# Designing an antibody Fv against a 4Fe-4S ferredoxin-type protein

The target was a 4Fe-4S ferredoxin-type domain-containing protein from the TACK group.

Target sequence: MIAYYGYADGSGEYYVAIDFDKCDGCGKCIKKCPQSALELITQFIDLEDKVVVSVSKENRKKIKYICSSCKPDISQPSCAEACDKEAISIIWKPS

Starting Fv, with heavy (HC) and light (LC) chains each numbered sequentially: VH: QVQLKESGPGLVAPSQSLSITCTVSGFSGTLYNVSWIRQPPGKGLEWLGVIVGAGITFYNSAFLSRLSISKDNSKSQVFLKMNSLQTDDTAIYYCVRGMYTPTQVWGAGTTVTVSS VL: DVLMTQTPLSLPVSLGDQASISCRSSQSLQARSGSSDLEWYLQKPGQSPQLLIYKASNRASGVPDRFSGSGSGTDFTLKINRVEAEDLGLYYCFQDYGYVDTFGGGTKLEIK

This is the structural model for those sequences.
């Protein structure tokens, strides 16, 4: 189960993609996010509660502003870089 | 323009608890990551822990049983509490905003002396 | 926890000398992107520490280009091309790869 948080506009499409099956809830991406945009949540997956990372509710509609400097063609996104499980990634499709 | 100021007790007796407040000024909204670092006299820097904007904490393993970091966003304050002080907890205590970014702000530090 | 070993502990220099400080980590600091989660800090006498280098080789804003960082994985070097009086103080390497961050033991850069 993959959650996508982001936007689409004239500049392109930008998503923080989080694969809840790969995430182990370690929180390294949360520590490394310079905007503190991430939080831990409990998600019901495969008949079990699992602690995973998510974009915080407060920040889900603000990705365009919060993550504006974290496009992969500008800099390495700290959250994706920190994740050893490849659970969090950044999708950037410029127009 | 972001500034950090540590406020602590100065002198604390052994076995008692330390409480230090880091006041963050010059910004609005949810606090960014704030780290605590200490430096004993004549010794090197020691990372104590960090609280992130979501309120999650990460601690130095050596202090895990007696250290807590908390915050109050409405007051723009971050708190360090350390229990069971010993004389080797004497140090300058720093709070730092944005340690995992190139744009860090350090407080000036507050000296805590643990002595009878 | 990651052990950070700095050498030398004391580095006496003359002004204008090149200085070189080594930092070794007990495990790789290399992130999936290939960059290393290694920073260098300078603490001038009577001051709070300041960031010099992040991600092993990137100078922080306002840091003179006589400072350079190199290395990857477990072995890192900070070089100061021509030491000036304002460069004297305590130097620390720092890793933020894992959950627990650690500083190196420090290197005192001082006049001979």

All structures and outcomes here came from computer prediction, and none was tested experimentally.

## Step 1

The replacements were HC L31->Y, HC Y100->W and LC R32->Y. HC L31 had no steady contact, while HC Y100 lay against target K31 and K32. LC R32 hydrogen-bonded to the target's A80 backbone and touched D84 and E86.

Predicted affinity fell sharply, and the starting design remained the reference. The model could not place the variant reliably. The larger rings may have crowded the interface, but none could be blamed individually.

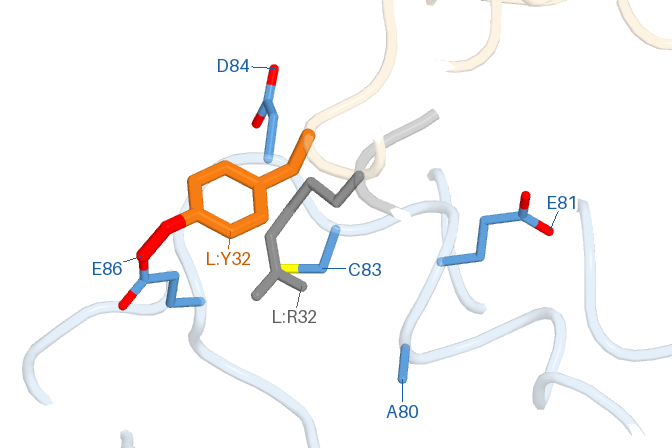
LC R32->Y near target A80, E81, D84 and E86, with the old side chain gray, the new one orange and target residues blue. Only one of the repeated predictions is pictured each time, with dashes for its possible hydrogen bonds; the text counts only contacts that most of the models share.

## Step 2

HC Y32->L and HC G53->M changed a tyrosine resting on target Q35 and a glycine whose backbone bonded to target S36.

The variant was predicted to bind worse and was dropped. The leucine only grazed the target, and the methionine touched S36 without the backbone bond, suggesting that this spot suited glycine. LC Y97 also lost its bond to target D84.

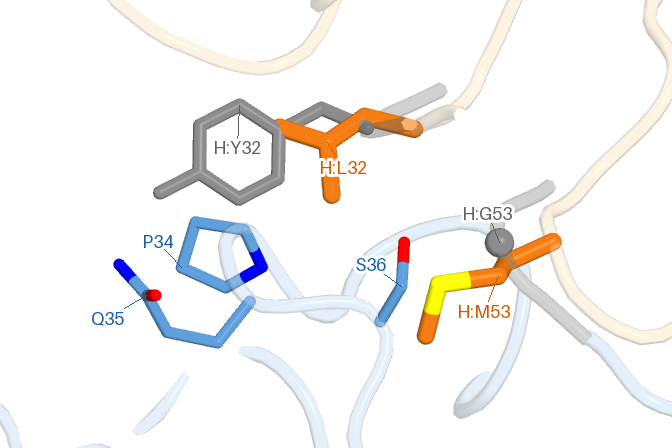
HC Y32->L and HC G53->M beside target P34, Q35 and S36.

## Step 3

LC A31->R, R32->I and S35->T altered the first light-chain loop. The alanine touched target E81, the serine hydrogen-bonded to it, and the arginine reached target A80, D84 and E86.

Together they left predicted binding essentially unmoved, so the reference stood. The new arginine formed a salt bridge with target D84 but approached the positive K28 and K32. Isoleucine lost the A80 bond, while threonine kept the E81 bond. Gains and losses may have cancelled.

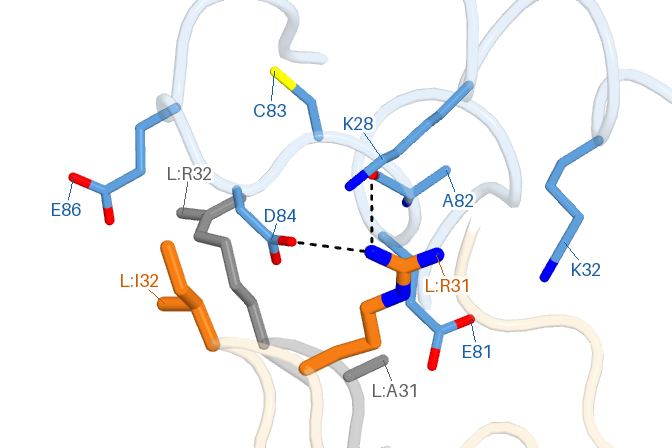
LC R32->I and A31->R among target K28, K32, E81, D84 and E86.

## Step 4

HC V52->T and A54->S added hydroxyls to the second heavy-chain loop. The valine had only brushed target I30, K31 and S36, and the alanine L38 and E39.

The computed effect on binding was favorable, and this variant became the reference. Threonine settled against target I30, while serine bonded to the L38 backbone and touched E39. Small polar residues plausibly fitted this strand edge more closely.

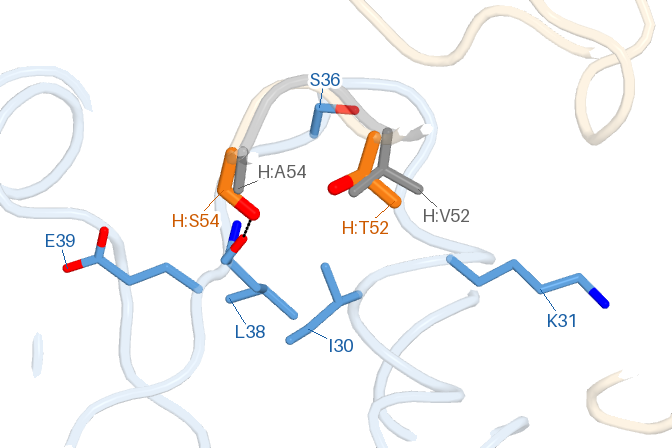
HC V52->T and A54->S near target I30, L38 and E39.

## Step 5

HC Y100->F removed a hydroxyl from the ring against target K31 and K32. LC G98->R added a long side chain where the backbone bonded to target K31.

The model expected binding to fall steeply, and neither was kept. Phenylalanine retained the ring's contacts, and arginine paired with target D84 but approached K28. HC G53 lost its bond to target S36 and HC T101 left P34, suggesting a shift that outweighed the new salt bridge.

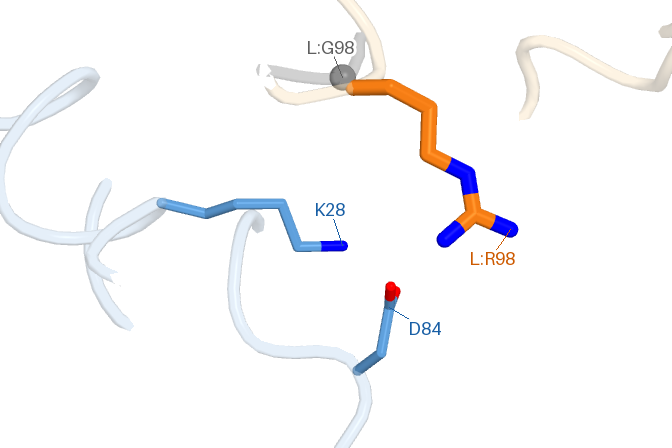
LC G98->R with target K28 and D84.

## Step 6

HC Y32->F changed a ring that now barely reached target S36. HC S54->E replaced the serine bonded to the target's L38 backbone.

The pair disfavored binding in the prediction and was discarded. Phenylalanine remained peripheral. Glutamate lost the backbone bond and sat near target E39 and E58, making charge repulsion a likely contributor.

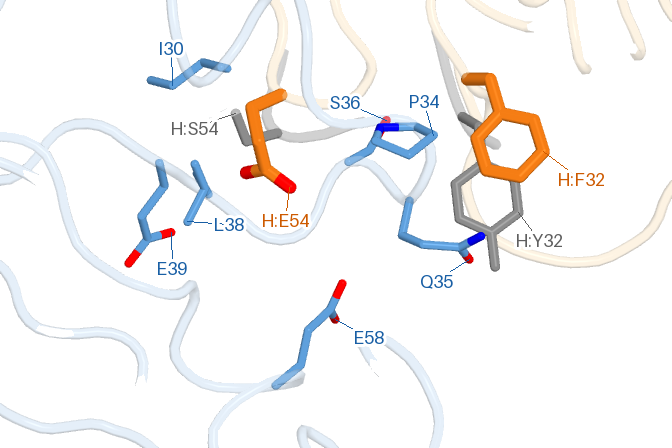
HC S54->E and Y32->F near target S36, L38, E39 and E58.

## Step 7

HC T52->R and F58->W enlarged two residues, the first lying on target I30 and the second on target G27 and K31.

Predicted affinity dropped greatly, leaving the reference unchanged. No dependable pose emerged. Added bulk against this helix, or positive charge near its lysines, may have been responsible.

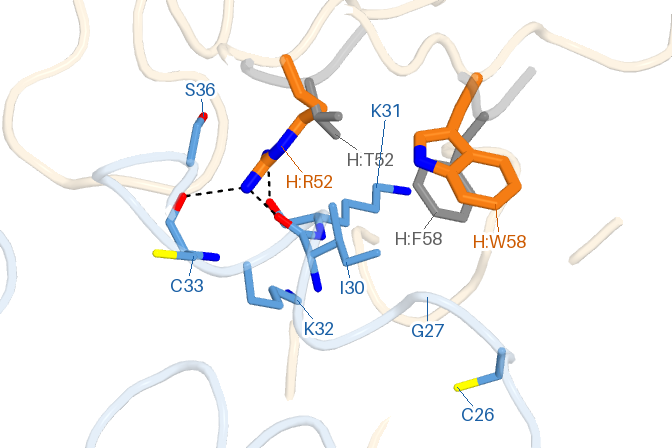
HC T52->R and F58->W by target G27, I30 and K31.

## Step 8

HC S54->A, LC D96->H and LC Y99->K came together. The serine bonded to target L38, the aspartate formed a salt bridge with target K32, and the tyrosine lay on target C26 and K28.

The variant was predicted to bind about equally and was not adopted. Alanine lost the L38 bond, histidine hydrogen-bonded to and pressed against K32, and lysine preserved the tyrosine's contacts. Neither the L38 bond nor this salt bridge appeared indispensable.

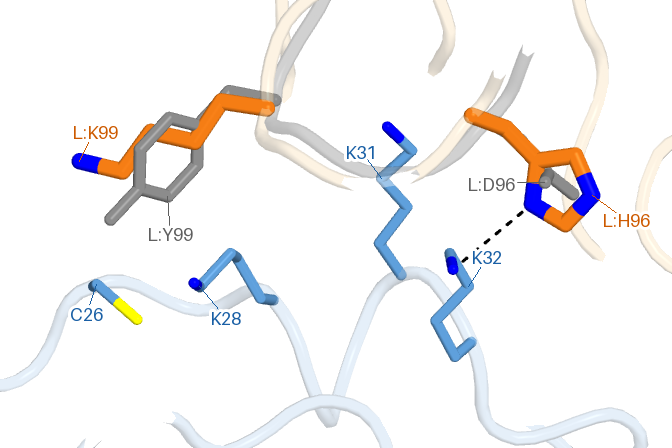
LC Y99->K and D96->H with target C26, K28, K31 and K32.

## Step 9

HC Y32->N and Y100->R replaced two tyrosines, one skimming target S36 and the other covering target K31 and K32.

They pushed predicted binding downward and were set aside. Asparagine bonded to target P34 and S36, and arginine to the K31 backbone. However, arginine brought positive charge near target K32, HC N33 lost its S36 bond, and HC T101 left P34. These costs apparently exceeded the gains.

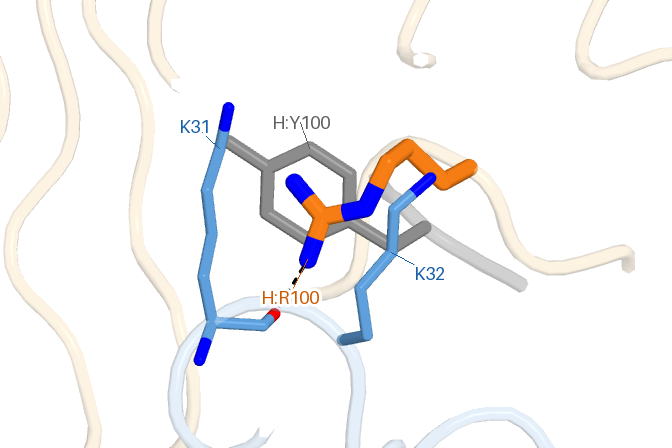
HC Y100->R beside target K31 and K32.

## Step 10

LC R32->G and S35->A shortened two side chains. The arginine bonded to the target backbone at A80 and C83, and the serine to target E81.

The modelled effect on binding was unfavorable, so the reference stayed. Glycine made a backbone bond with E81, but alanine scarcely reached that residue. Losing the side-chain hydrogen bonds probably mattered.

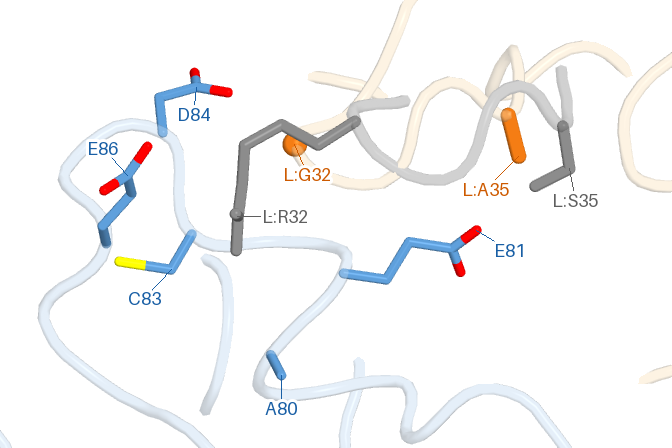
LC R32->G and S35->A near target A80, E81 and C83.

## Step 11

The replacements were HC S54->D, LC S35->I and LC D37->N. The serines bonded to target L38 and E81 respectively, and the aspartate paired with target K32 while lying near E81.

The model expected binding to fall, and the set was rejected. Asparagine still bonded to K32, but both serine bonds disappeared, and the new aspartate faced target E39. As in step 6, an acid at HC 54 seemed poorly matched.

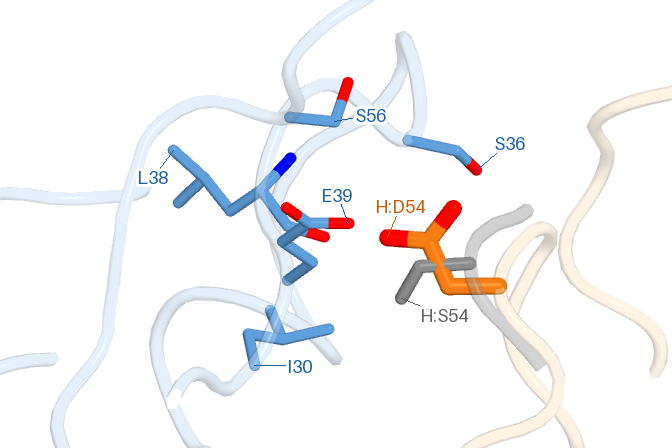
HC S54->D near target L38 and E39.

## Step 12

LC D37->G, D96->G and Y99->G removed both aspartates paired with target K32 and the ring on target C26 and K28.

Their predicted influence on binding was roughly neutral, and the reference was retained. The side-chain contacts vanished, but the backbones at LC 96 and 99 still bonded to target K32 and K31. Those bonds may have mattered more, and removing LC D37 may also have relieved repulsion from target E81.

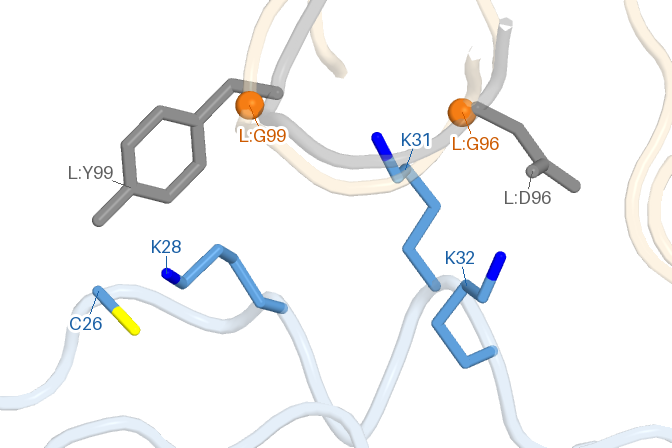
LC Y99->G and D96->G with target C26, K28, K31 and K32.

## Step 13

LC R32->F and K55->Y exchanged positive residues for rings. The arginine bonded to target A80 and C83, and the lysine formed a salt bridge with target E81.

Predicted affinity went far down, and neither was carried forward. The model found no convincing pose, as in step 1, which also placed a ring at LC 32. Aromatics may fit badly there, although losing the salt bridge could also have contributed.

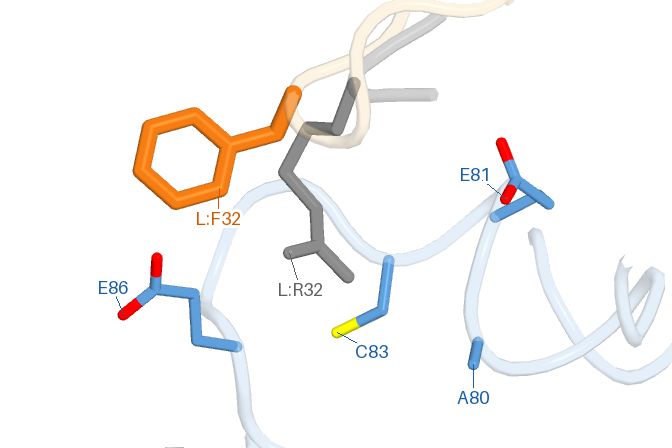
LC R32->F near target A80, E81, C83 and E86.

## Step 14

LC A31->H and V100->S changed an alanine touching target E81 and a valine grazing target K31.

The variant was predicted to bind far better and became the reference. Histidine lay against E81 and bonded to its backbone, although LC R32 lost its A80 bond. Serine remained marginal. Histidine offered the more visible explanation, but the two were never separated.

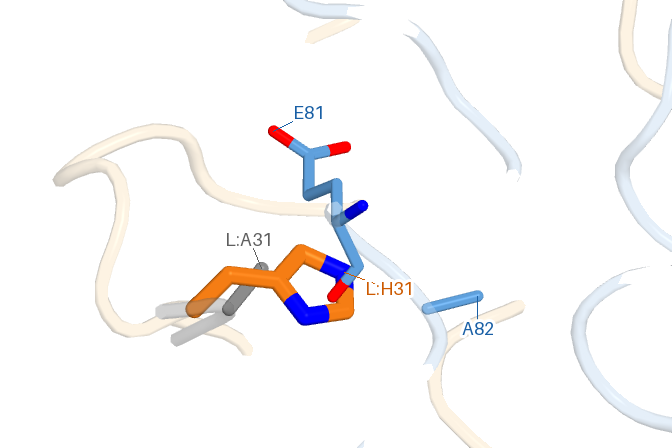
LC A31->H beside target E81 and A82.

## Step 15

HC L31->S, HC I56->L and LC D96->H came next. The leucine brushed target Q35, S36 and E58, the isoleucine touched target I30 and L40, and the aspartate paired with target K32.

The set pushed predicted binding upward and was kept. Serine bonded to target N59, the new leucine extended its packing to G27, and histidine bonded to and lay against K32. Since the histidine had also appeared in neutral step 8, the heavy-chain changes may have contributed more.

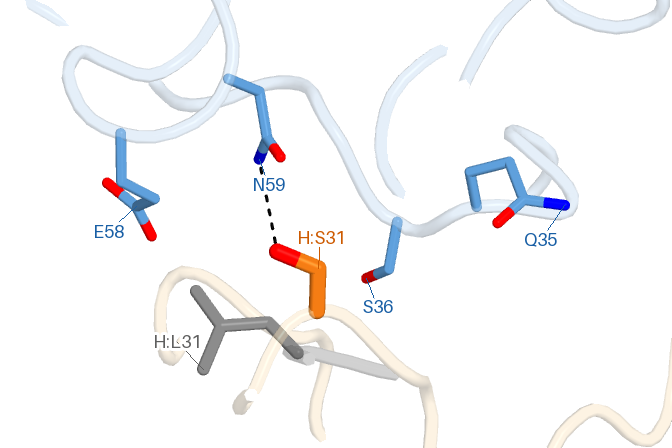
HC L31->S near target Q35, S36, E58 and N59.

## What the predictions favored

The best design came from step 15, with a confidently modelled interface and far better predicted binding than the start. It carried HC L31->S, V52->T, A54->S and I56->L, plus LC A31->H, D96->H and V100->S.

Final sequence: VH: QVQLKESGPGLVAPSQSLSITCTVSGFSGTSYNVSWIRQPPGKGLEWLGVITGSGLTFYNSAFLSRLSISKDNSKSQVFLKMNSLQTDDTAIYYCVRGMYTPTQVWGAGTTVTVSS VL: DVLMTQTPLSLPVSLGDQASISCRSSQSLQHRSGSSDLEWYLQKPGQSPQLLIYKASNRASGVPDRFSGSGSGTDFTLKINRVEAEDLGLYYCFQHYGYSDTFGGGTKLEIK

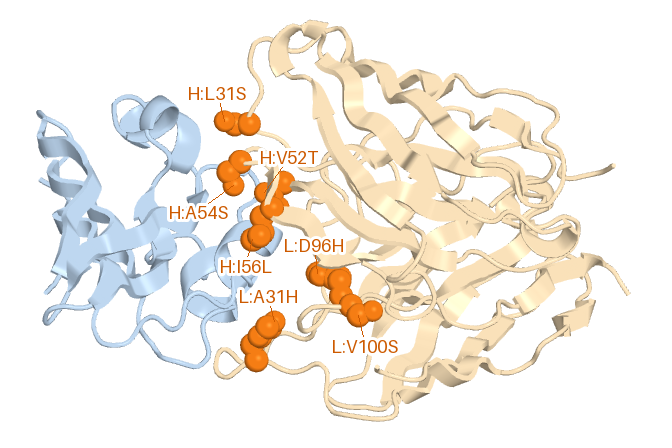
The final complex, with the target pale blue, the binder pale orange and changed side chains as orange spheres.

Every replacement was tested in company, so preferences at single positions remained inferences. Around target K31 and K32, the predictions favored HC Y100 and F58 for packing, LC D101 for charge pairing, and backbone bonds from LC 96, 98 and 99. Side chains at LC 96 and 99 were fairly interchangeable.

Target E81 suited hydrogen-bonding partners at LC H31, S33 and S35, with LC K55 supplying positive charge. Target I30 and L40 suited the nonpolar HC L56, with the compact HC T52 beside I30. Target S36, L38 and N59 were met by the small HC G53, S54 and S31 respectively.

The predictions argued against acids at HC 54, aromatics at LC 32, replacing HC Y32 or Y100, and long side chains at HC 52, HC 53 or LC 98. Overall, they favored modest side chains that added hydrogen bonds or close packing while preserving the backbone contacts.